# Supplementary Note: Stepwise Redesign of a Minibinder Against a DUF86 Domain-Containing Protein

The target is a DUF86 domain-containing protein from Hyphomicrobiales; the chain shown may be one domain of it. The binder is a 67-residue minibinder.

Target sequence: MTAMKARRVRDYIEHIVAAIGRIESYVEGIDRAAFIKSSLVQDAVIRNFEIIGEAANKIRTVAPEFAQQQAHLRLELAYAMRNALTHGYDSVNLLTVWNTIHNDLPTMKQQMAEILRALKYDE

Starting design: MTKAERVKAIGQVADAKSVKDVIKILRKYPDDKNMRELVKLAENYKDGPQLPILIFLVVKILYDLLQ

Computed backbone of the complex, before any changes:
């Protein structure tokens, strides 16, 4: 992967990590029932899922060989979530969003952080 | 179904443009029980706003089967 592509991938991964951090902040201290009742928190969370999914798809486009080698990052899943929220929002189950926040995002954040360290180390 | 086949199917489903295309991808692996079950799931969906929801569910299930 060229140095220019590596910088672009690194930037997109940083956007993903930051967006996950914002989601975590927005739901800190609230339970599922409060999340379901708060359209403001829902909208803020969904906006950040869109950021995550768009950045994930840009990685797939910019560096397809890197993306293929990093299947555990689940970039396609992040992109599919963004598309479901953007184009299928009326049918999206808020419980699915809540479960993704708590069951999937922490692992993705850890995996993305590991890749950032690896990319910075190679510089 | 191999890990490599599953990863390839994930990428194809993520970019699918219709329910028919999702089903076509899943039917490439007719001997896999999970793929047959996913075909049955997909048959309940229509193009339009349901398509991204189907794609998300299929991609998530295929990823869960990898790990």
């Amino acid at each position: 992967m060229t140095a220019m592509k590596a910088r672009r991938v690194r930037d997109y991964i940083e956007h993903i990590v930051a967006a996950i951090g914002r989601i975590e902040s927005y739901v800190e201290g609230i339970d599922r029932a409060a999340f379901i009742k708060s359209s403001l928190v829902q909208d803020a969370v969904i906006r950040n899922f869109e950021i995550i999914g768009e950045a994930a798809n840009k990685i797939r486009t910019v560096a397809p060989e890197f993306a293929q080698q990093q299947a555990h990052l689940r970039l396609e899943l992040a992109y599919a979530m963004r598309n479901a929220l953007t184009h299928g929002y009326d049918s999206v189950n808020l419980l699915t969003v809540w479960n993704t926040i708590h069951n999937d995002l922490p692992t993705m954040k850890q995996q993305m952080a590991e890749i950032l360290r690896a990319l910075k180390y190679d510089e | 179904m191999t890990k490599a086949e599953r990863v390839k199917a994930i990428g194809q489903v993520a970019d699918a443009k219709s329910v028919k295309d999702v089903i076509k991808i899943l039917r490439k692996y007719p001997d896999d029980k999970n793929m047959r079950e996913l075909v049955k799931l997909a048959e309940n969906y229509k193009d339009g706003p349901q398509l991204p929801i189907l794609i998300f569910l299929v991609v998530k299930i295929l990823y869960d089967l990898l790990q």

Every structure and every outcome below was computed; nothing was measured in the laboratory.

In the starting model, the binder used two of its helices to cover a largely helical patch of the target. From helix 4, F56 sat against the target's L77, A80, M81 and T96, the broadest greasy contact in the interface. V59 and K60 lay nearby on L77, with V59 also touching E76. P52 rested on the target's N83, A84 and H87, and I53 on S91. Y63 packed against R74 and L77 and hydrogen-bonded to E76. From helix 1, I10 and A14 lay against E76, while D15 formed a salt bridge with R60.

In each round, two swaps were made together in the parent sequence, the best design so far. A pair was carried forward only if it was predicted to improve on that parent.

## 1. F56→A with K60→W

This round changed two helix 4 residues that both touched the target's L77. The pair was predicted to be strongly damaging, and the parent sequence stayed as it was. F56 had also covered A80, M81 and T96, but the model could not place the altered binder with confidence, so there are no new contacts to compare. Alanine is far smaller than phenylalanine and probably left much of that greasy surface uncovered. The share owed to tryptophan at position 60 cannot be separated out.

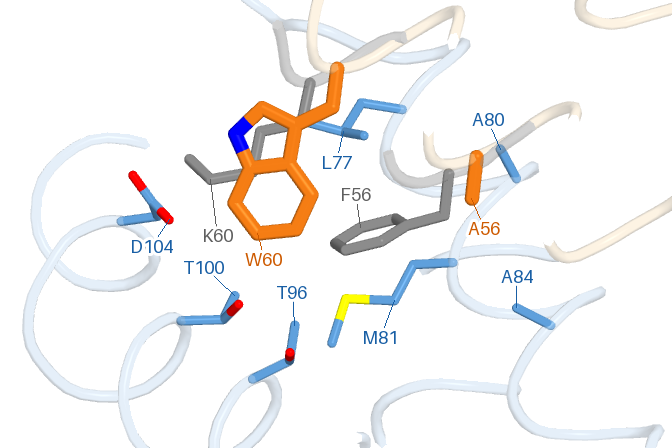
Close-up of F56→A and K60→W near target residues L77, A80, M81 and T96, with the old side chains in gray, the new ones in orange and the target in blue. The close-ups each come from a single predicted structure, whose polar contacts are dashed; the text counts only contacts that most of the models share.

## 2. V7→L with K46→S

One swap fell in helix 1, near the target's A71, and the other in a loop away from the interface. The pair was predicted to be tolerated, with no real change either way, and it was not kept. V7 had only grazed A71, whereas L7 settled against it, probably because leucine is the larger greasy side chain. Position 46 had no steady target contact before or after. Elsewhere, the binder's I53 lost its contact with S91, which may have offset the gain.

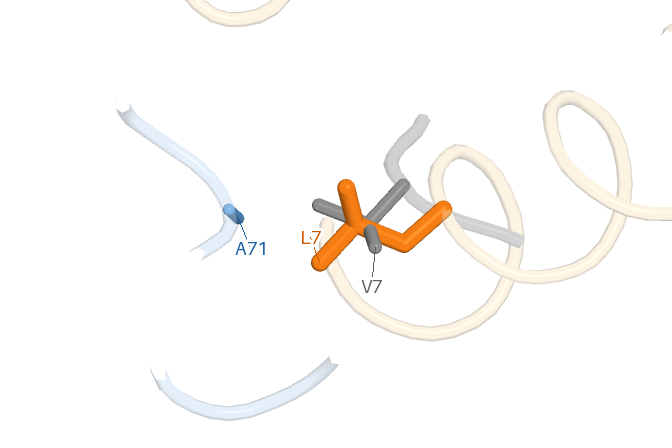
Close-up of V7→L beside target residue A71.

## 3. I10→N with P49→H

I10 lay in helix 1 against the target's E76, and P49 sat in the loop before helix 4, at the edge of H87 and G88. With both replaced, the design was less likely to bind, by the model, so the parent was retained. N10 kept only a slight touch on E76, and H49 made the same marginal contacts as the proline had. P52 also lost its contact with A84. Asparagine is polar and has less greasy surface to offer than isoleucine, which may be part of the reason.

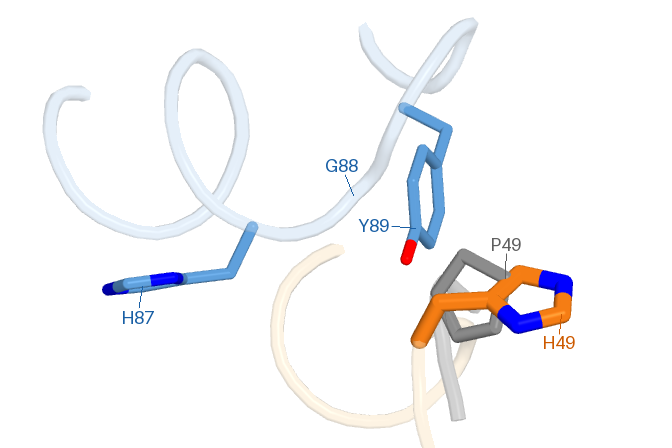
Close-up of P49→H near target residues H87, G88 and Y89.

## 4. P52→T with K60→L

Both positions belong to helix 4 and both touched the target, P52 at N83, A84 and H87 and K60 at L77. The model judged the altered design much less likely to bind, and neither swap was carried forward. The binder was no longer placed reliably, so the fate of those contacts is unknown. Two contacting side chains changed at once, and the result does not show which mattered more.

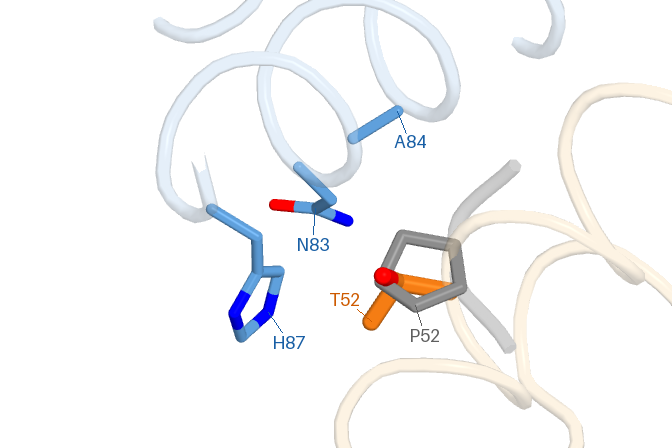
Close-up of P52→T near target residues N83, A84 and H87.

## 5. P49→N with F56→T

This pair joined the loop position beside H87 to the central aromatic of helix 4. It was predicted to be severely damaging, and the parent sequence was unchanged. Again no reliable placement emerged. Threonine is smaller than phenylalanine and partly polar, so it was probably a poor filler for the surface formed by the target's L77, A80, M81 and T96. P49 had made only slight contact, but the effect of asparagine there was not tested alone.

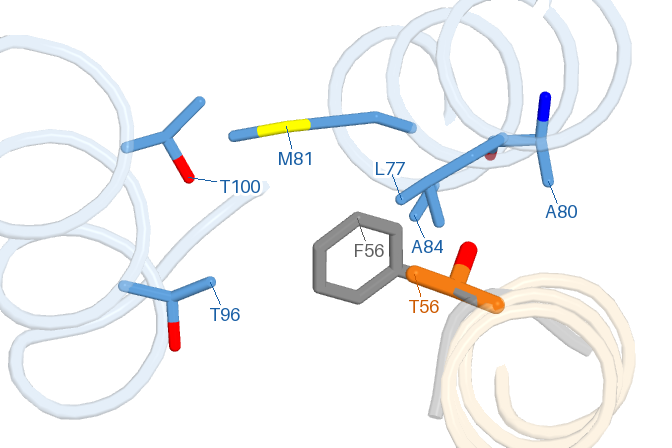
Close-up of F56→T near target residues L77, A80, M81 and T96.

## 6. A14→V with P49→D

Here a small helix 1 residue resting on E76 was enlarged, and the loop proline near H87 became an acid. The pair was predicted to be advantageous, and both swaps entered the parent sequence. V14 kept the contact with E76 and added one with the target's A80, as might be expected of a larger greasy side chain. D49 still made only light contact, now with H87 and Y89. I53 lost its contact with S91, evidently without cancelling the predicted gain. The two swaps were not separated.

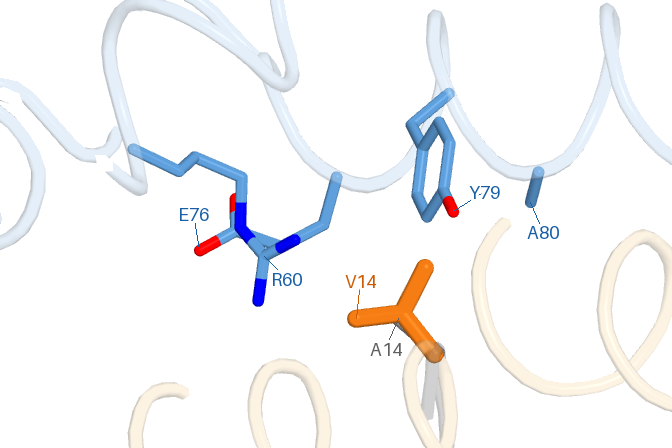
Close-up of A14→V near target residues R60, E76, Y79 and A80.

## 7. V7→L with N44→K

The helix 1 swap from round 2 was tried again in the new parent, this time with a change in helix 3. The design was more likely to bind, by the model, and L7 and K44 were both carried forward. In this parent V7 already packed on the target's A71, and L7 did the same. Position 44 had no steady target contact with either residue. The contacts therefore do not explain the improvement.

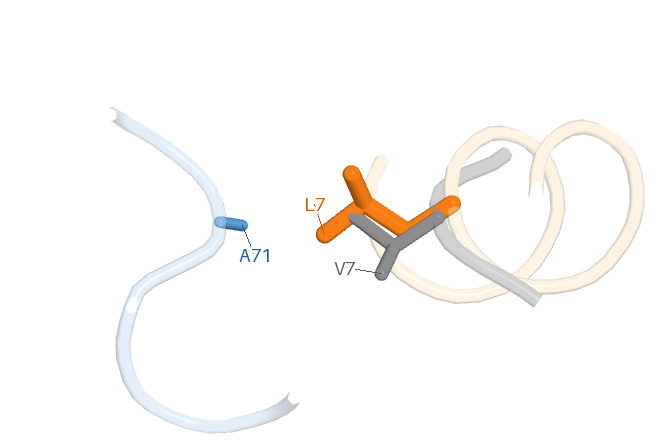
Close-up of V7→L beside target residue A71 in the updated parent.

## 8. L7→K with D49→E

By now the parent's D49 was modelled with a hydrogen bond to the target's H87. Replacing L7 and D49 together was predicted to be damaging, and the parent stood. K7 still packed on A71 and even gained a salt bridge with E76, while I53 regained S91. E49, however, only brushed H87. Glutamate carries the same charge as aspartate but is longer, so the lost hydrogen bond may reflect a poorer fit, though the pair does not prove it.

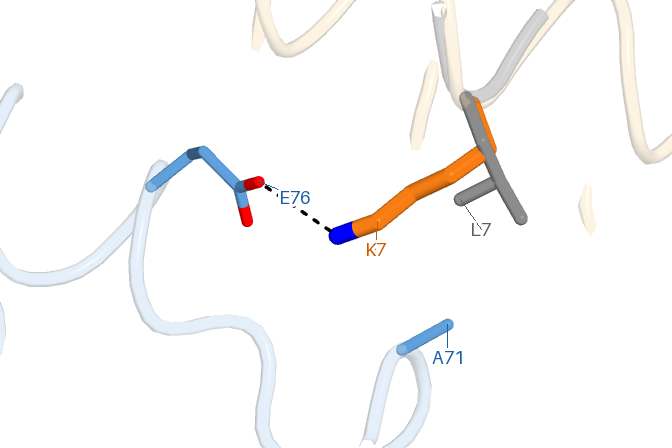
Close-up of L7→K near target residues A71 and E76.

## 9. L7→V with V14→A

These swaps returned two helix 1 positions to their starting residues while leaving D49 and K44 in place. The model rated the result less likely to bind, and L7 and V14 were retained. V7 still packed on A71, but A14 touched only E76, having lost A80. The smaller side chains probably gave less greasy cover. At least one of the two larger residues seems to help in this parent, though the round does not say which.

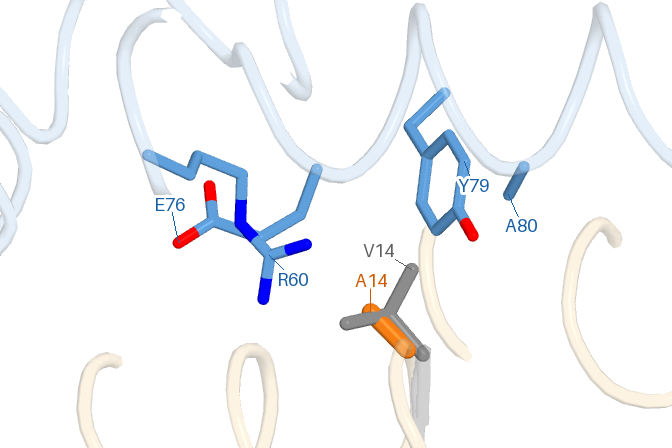
Close-up of V14→A near target residues R60, E76, Y79 and A80.

## 10. F56→V with Q67→E

The helix 4 aromatic was replaced by a smaller greasy residue, and the binder's last residue, close to the target's R74, became acidic. This was predicted to be damaging, so the parent did not change. V56 kept A80 and M81 but lost L77 and T96, consistent with its smaller size. E67 touched R74 as lightly as Q67 had. Elsewhere, Y63 gained packing on E76, P52 lost N83, and K60 came close to R74, which carries the same positive charge.

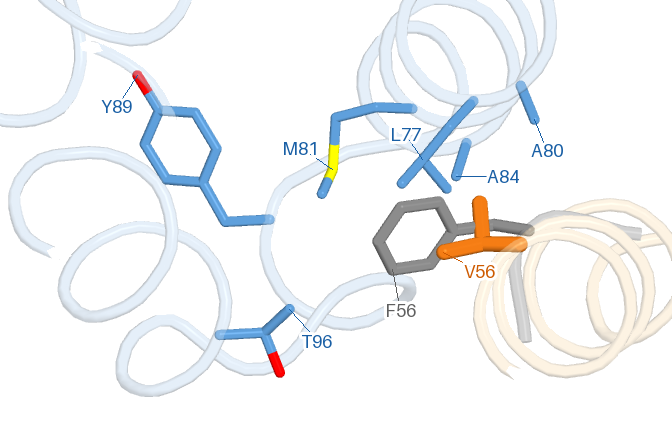
Close-up of F56→V near target residues L77, A80, M81 and T96.

## 11. D15→P with Y63→W

D15 made the helix 1 salt bridge with the target's R60; Y63 packed on R74 and L77 and hydrogen-bonded to E76. Changing both made the design much less likely to bind, by the model, and neither swap was kept. The binder's position could not be predicted with confidence. Proline has no charge to pair with R60, which is one likely cost, but the contribution of tryptophan at position 63 remains unknown.

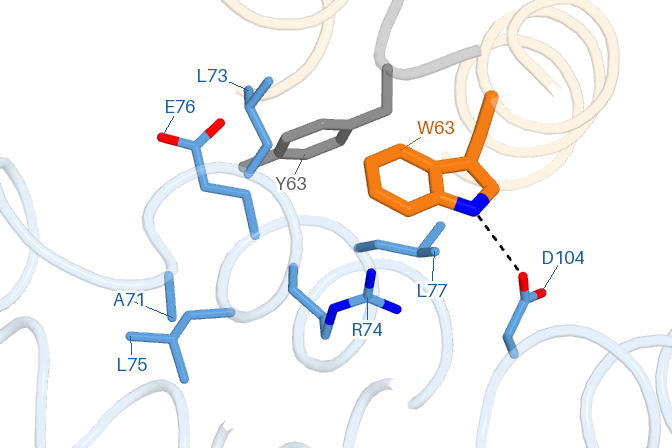
Close-up of Y63→W near target residues R74, E76 and L77.

## 12. G11→P with D49→P

One proline went into helix 1, where G11 lightly touched R60 and E76, and another restored the starting residue at position 49. The pair was predicted to be damaging, and the parent kept G11 and D49. P11 made the same light contacts as glycine. P49 grazed H87 and Y89 but lacked the hydrogen bond to H87, a plausible cost since proline's side chain is nonpolar. A salt bridge between the binder's D64 and the target's R74 was also lost.

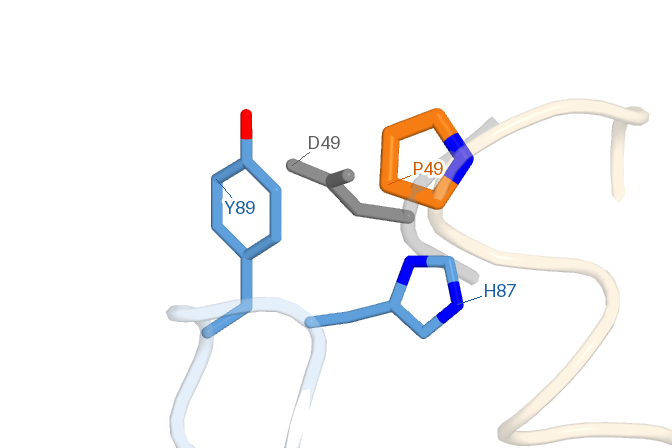
Close-up of D49→P near target residues H87 and Y89.

## 13. L41→M with Y45→K

Both swaps lay away from the target, one in helix 3 and the other in the loop after it. They were predicted to be advantageous together, and M41 and K45 joined the parent sequence. Neither position had a steady target contact before or after, so the interface offers no explanation. An effect within the binder itself is possible, but nothing here demonstrates it.

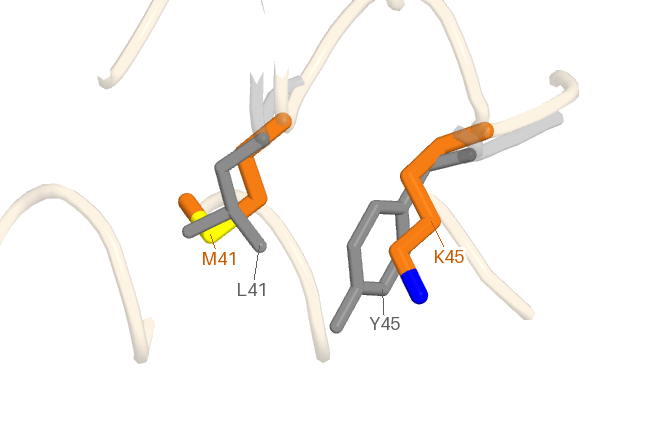
Close-up of L41→M and Y45→K, with no target residue close enough to be drawn.

## 14. L7→N with K60→Y

This round paired the helix 1 residue on A71 with the helix 4 residue on L77. The new design was less likely to bind, by the model, and the parent was left alone. N7 barely reached A71, while Y60 still packed on L77. The weaker contact at position 7 is the clearer change, perhaps because asparagine is polar and shorter in greasy reach than leucine. A cost from tyrosine cannot be excluded.

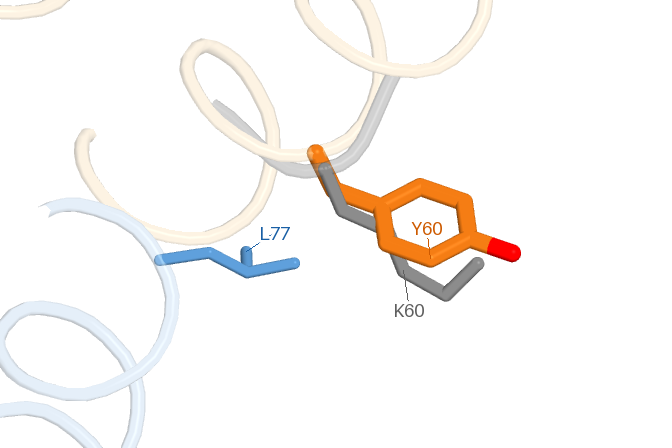
Close-up of K60→Y beside target residue L77.

## 15. F56→K with Y63→F

In the current parent, F56 touched A84 as well as L77, A80, M81 and T96, and Y63 kept its packing on R74 and L77 and its hydrogen bond to E76. Swapping both was predicted to be highly damaging, and neither change was adopted. No dependable placement was obtained. Lysine would bring a positive charge to a mostly greasy surface, a likely mismatch. Phenylalanine also lacks the tyrosine hydroxyl, but its separate effect was not isolated.

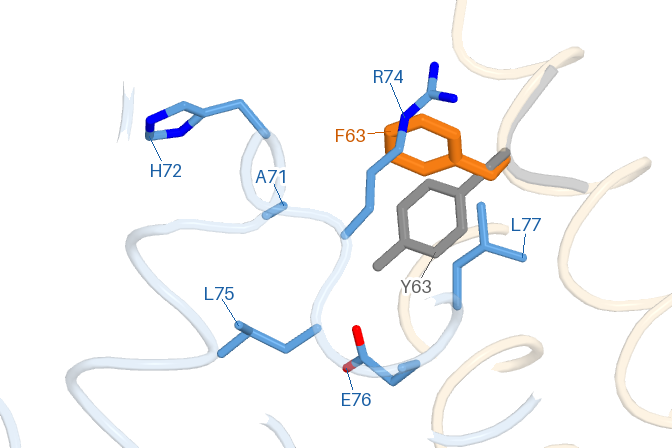
Close-up of Y63→F, laid onto the earlier design's pose, near target residues R74, E76 and L77.

## 16. R6→I with L7→R

Two neighboring helix 1 residues were changed, only one of which faced the target steadily. The pair was predicted to be tolerated, leaving the outlook about the same, and the parent sequence was kept. R7 still packed on A71, perhaps because its long side chain can cover that small residue. Position 6 had no steady target contact with either arginine or isoleucine.

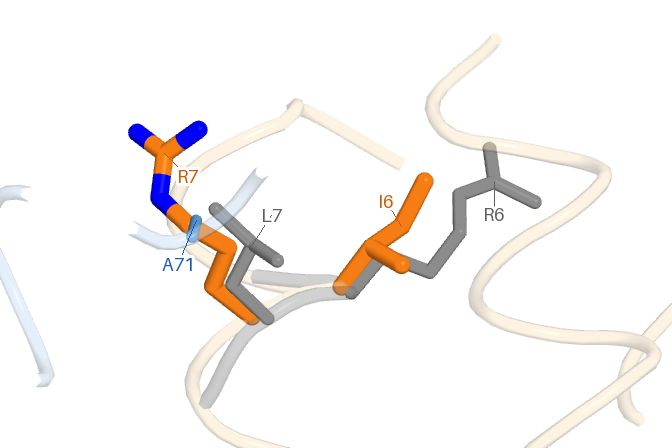
Close-up of R6→I and L7→R near target residue A71.

## The final design

The overall best was the parent sequence left by round 13, carrying V7→L, A14→V, L41→M, N44→K, Y45→K and P49→D. The model rated it far more likely to bind than the starting design, and its interface was predicted with confidence.

Final design: MTKAERLKAIGQVVDAKSVKDVIKILRKYPDDKNMRELVKMAEKKKDGDQLPILIFLVVKILYDLLQ

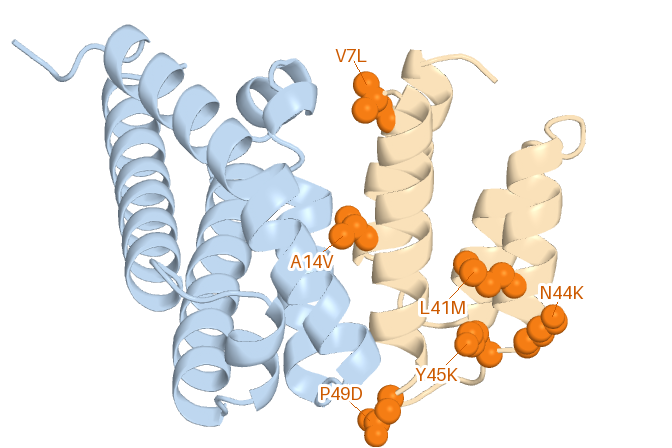
The whole final complex, with the target in pale blue, the binder in pale orange and the side chains that differ from the start shown as orange spheres.

## What this target wants from a binder

The predictions favor a large aromatic at position 56, set against the target's L77, A80, M81, A84 and T96. Every pair that replaced F56 was predicted to do worse; valine, which kept some of the contact, fell less far than alanine, threonine or lysine. Partner swaps varied, so this ranking is suggestive rather than clean.

Around that center, the predictions support keeping Y63, which packs on R74 and L77 and hydrogen-bonds to E76, and P52, which rests on N83 and H87. K60 lies on L77, and no replacement there came out ahead. Each of these positions was changed only alongside another, so their individual importance is unproven.

On helix 1, a greasy residue at position 10 and valine at position 14 suit the surface around E76 and A80. Position 7 needs a side chain that can cover A71: leucine served well, arginine was tolerated in its pair, and asparagine lost most of the contact. Contact alone is not enough, since lysine also covered A71 in a pair that fared worse. An acid at position 15 can pair with R60, and the one pair that removed it was strongly disfavored.

At position 49, aspartate is favored for its hydrogen bond to H87; glutamate and proline each lost that bond in pairs predicted to be worse. The main things to avoid are shrinking or charging position 56, placing asparagine at positions 7 or 10, and giving up the acid at position 15. Finally, the gains seen with changes at positions 41, 44 and 45 are a reminder that residues away from the target can accompany a better prediction for reasons the contacts do not reveal.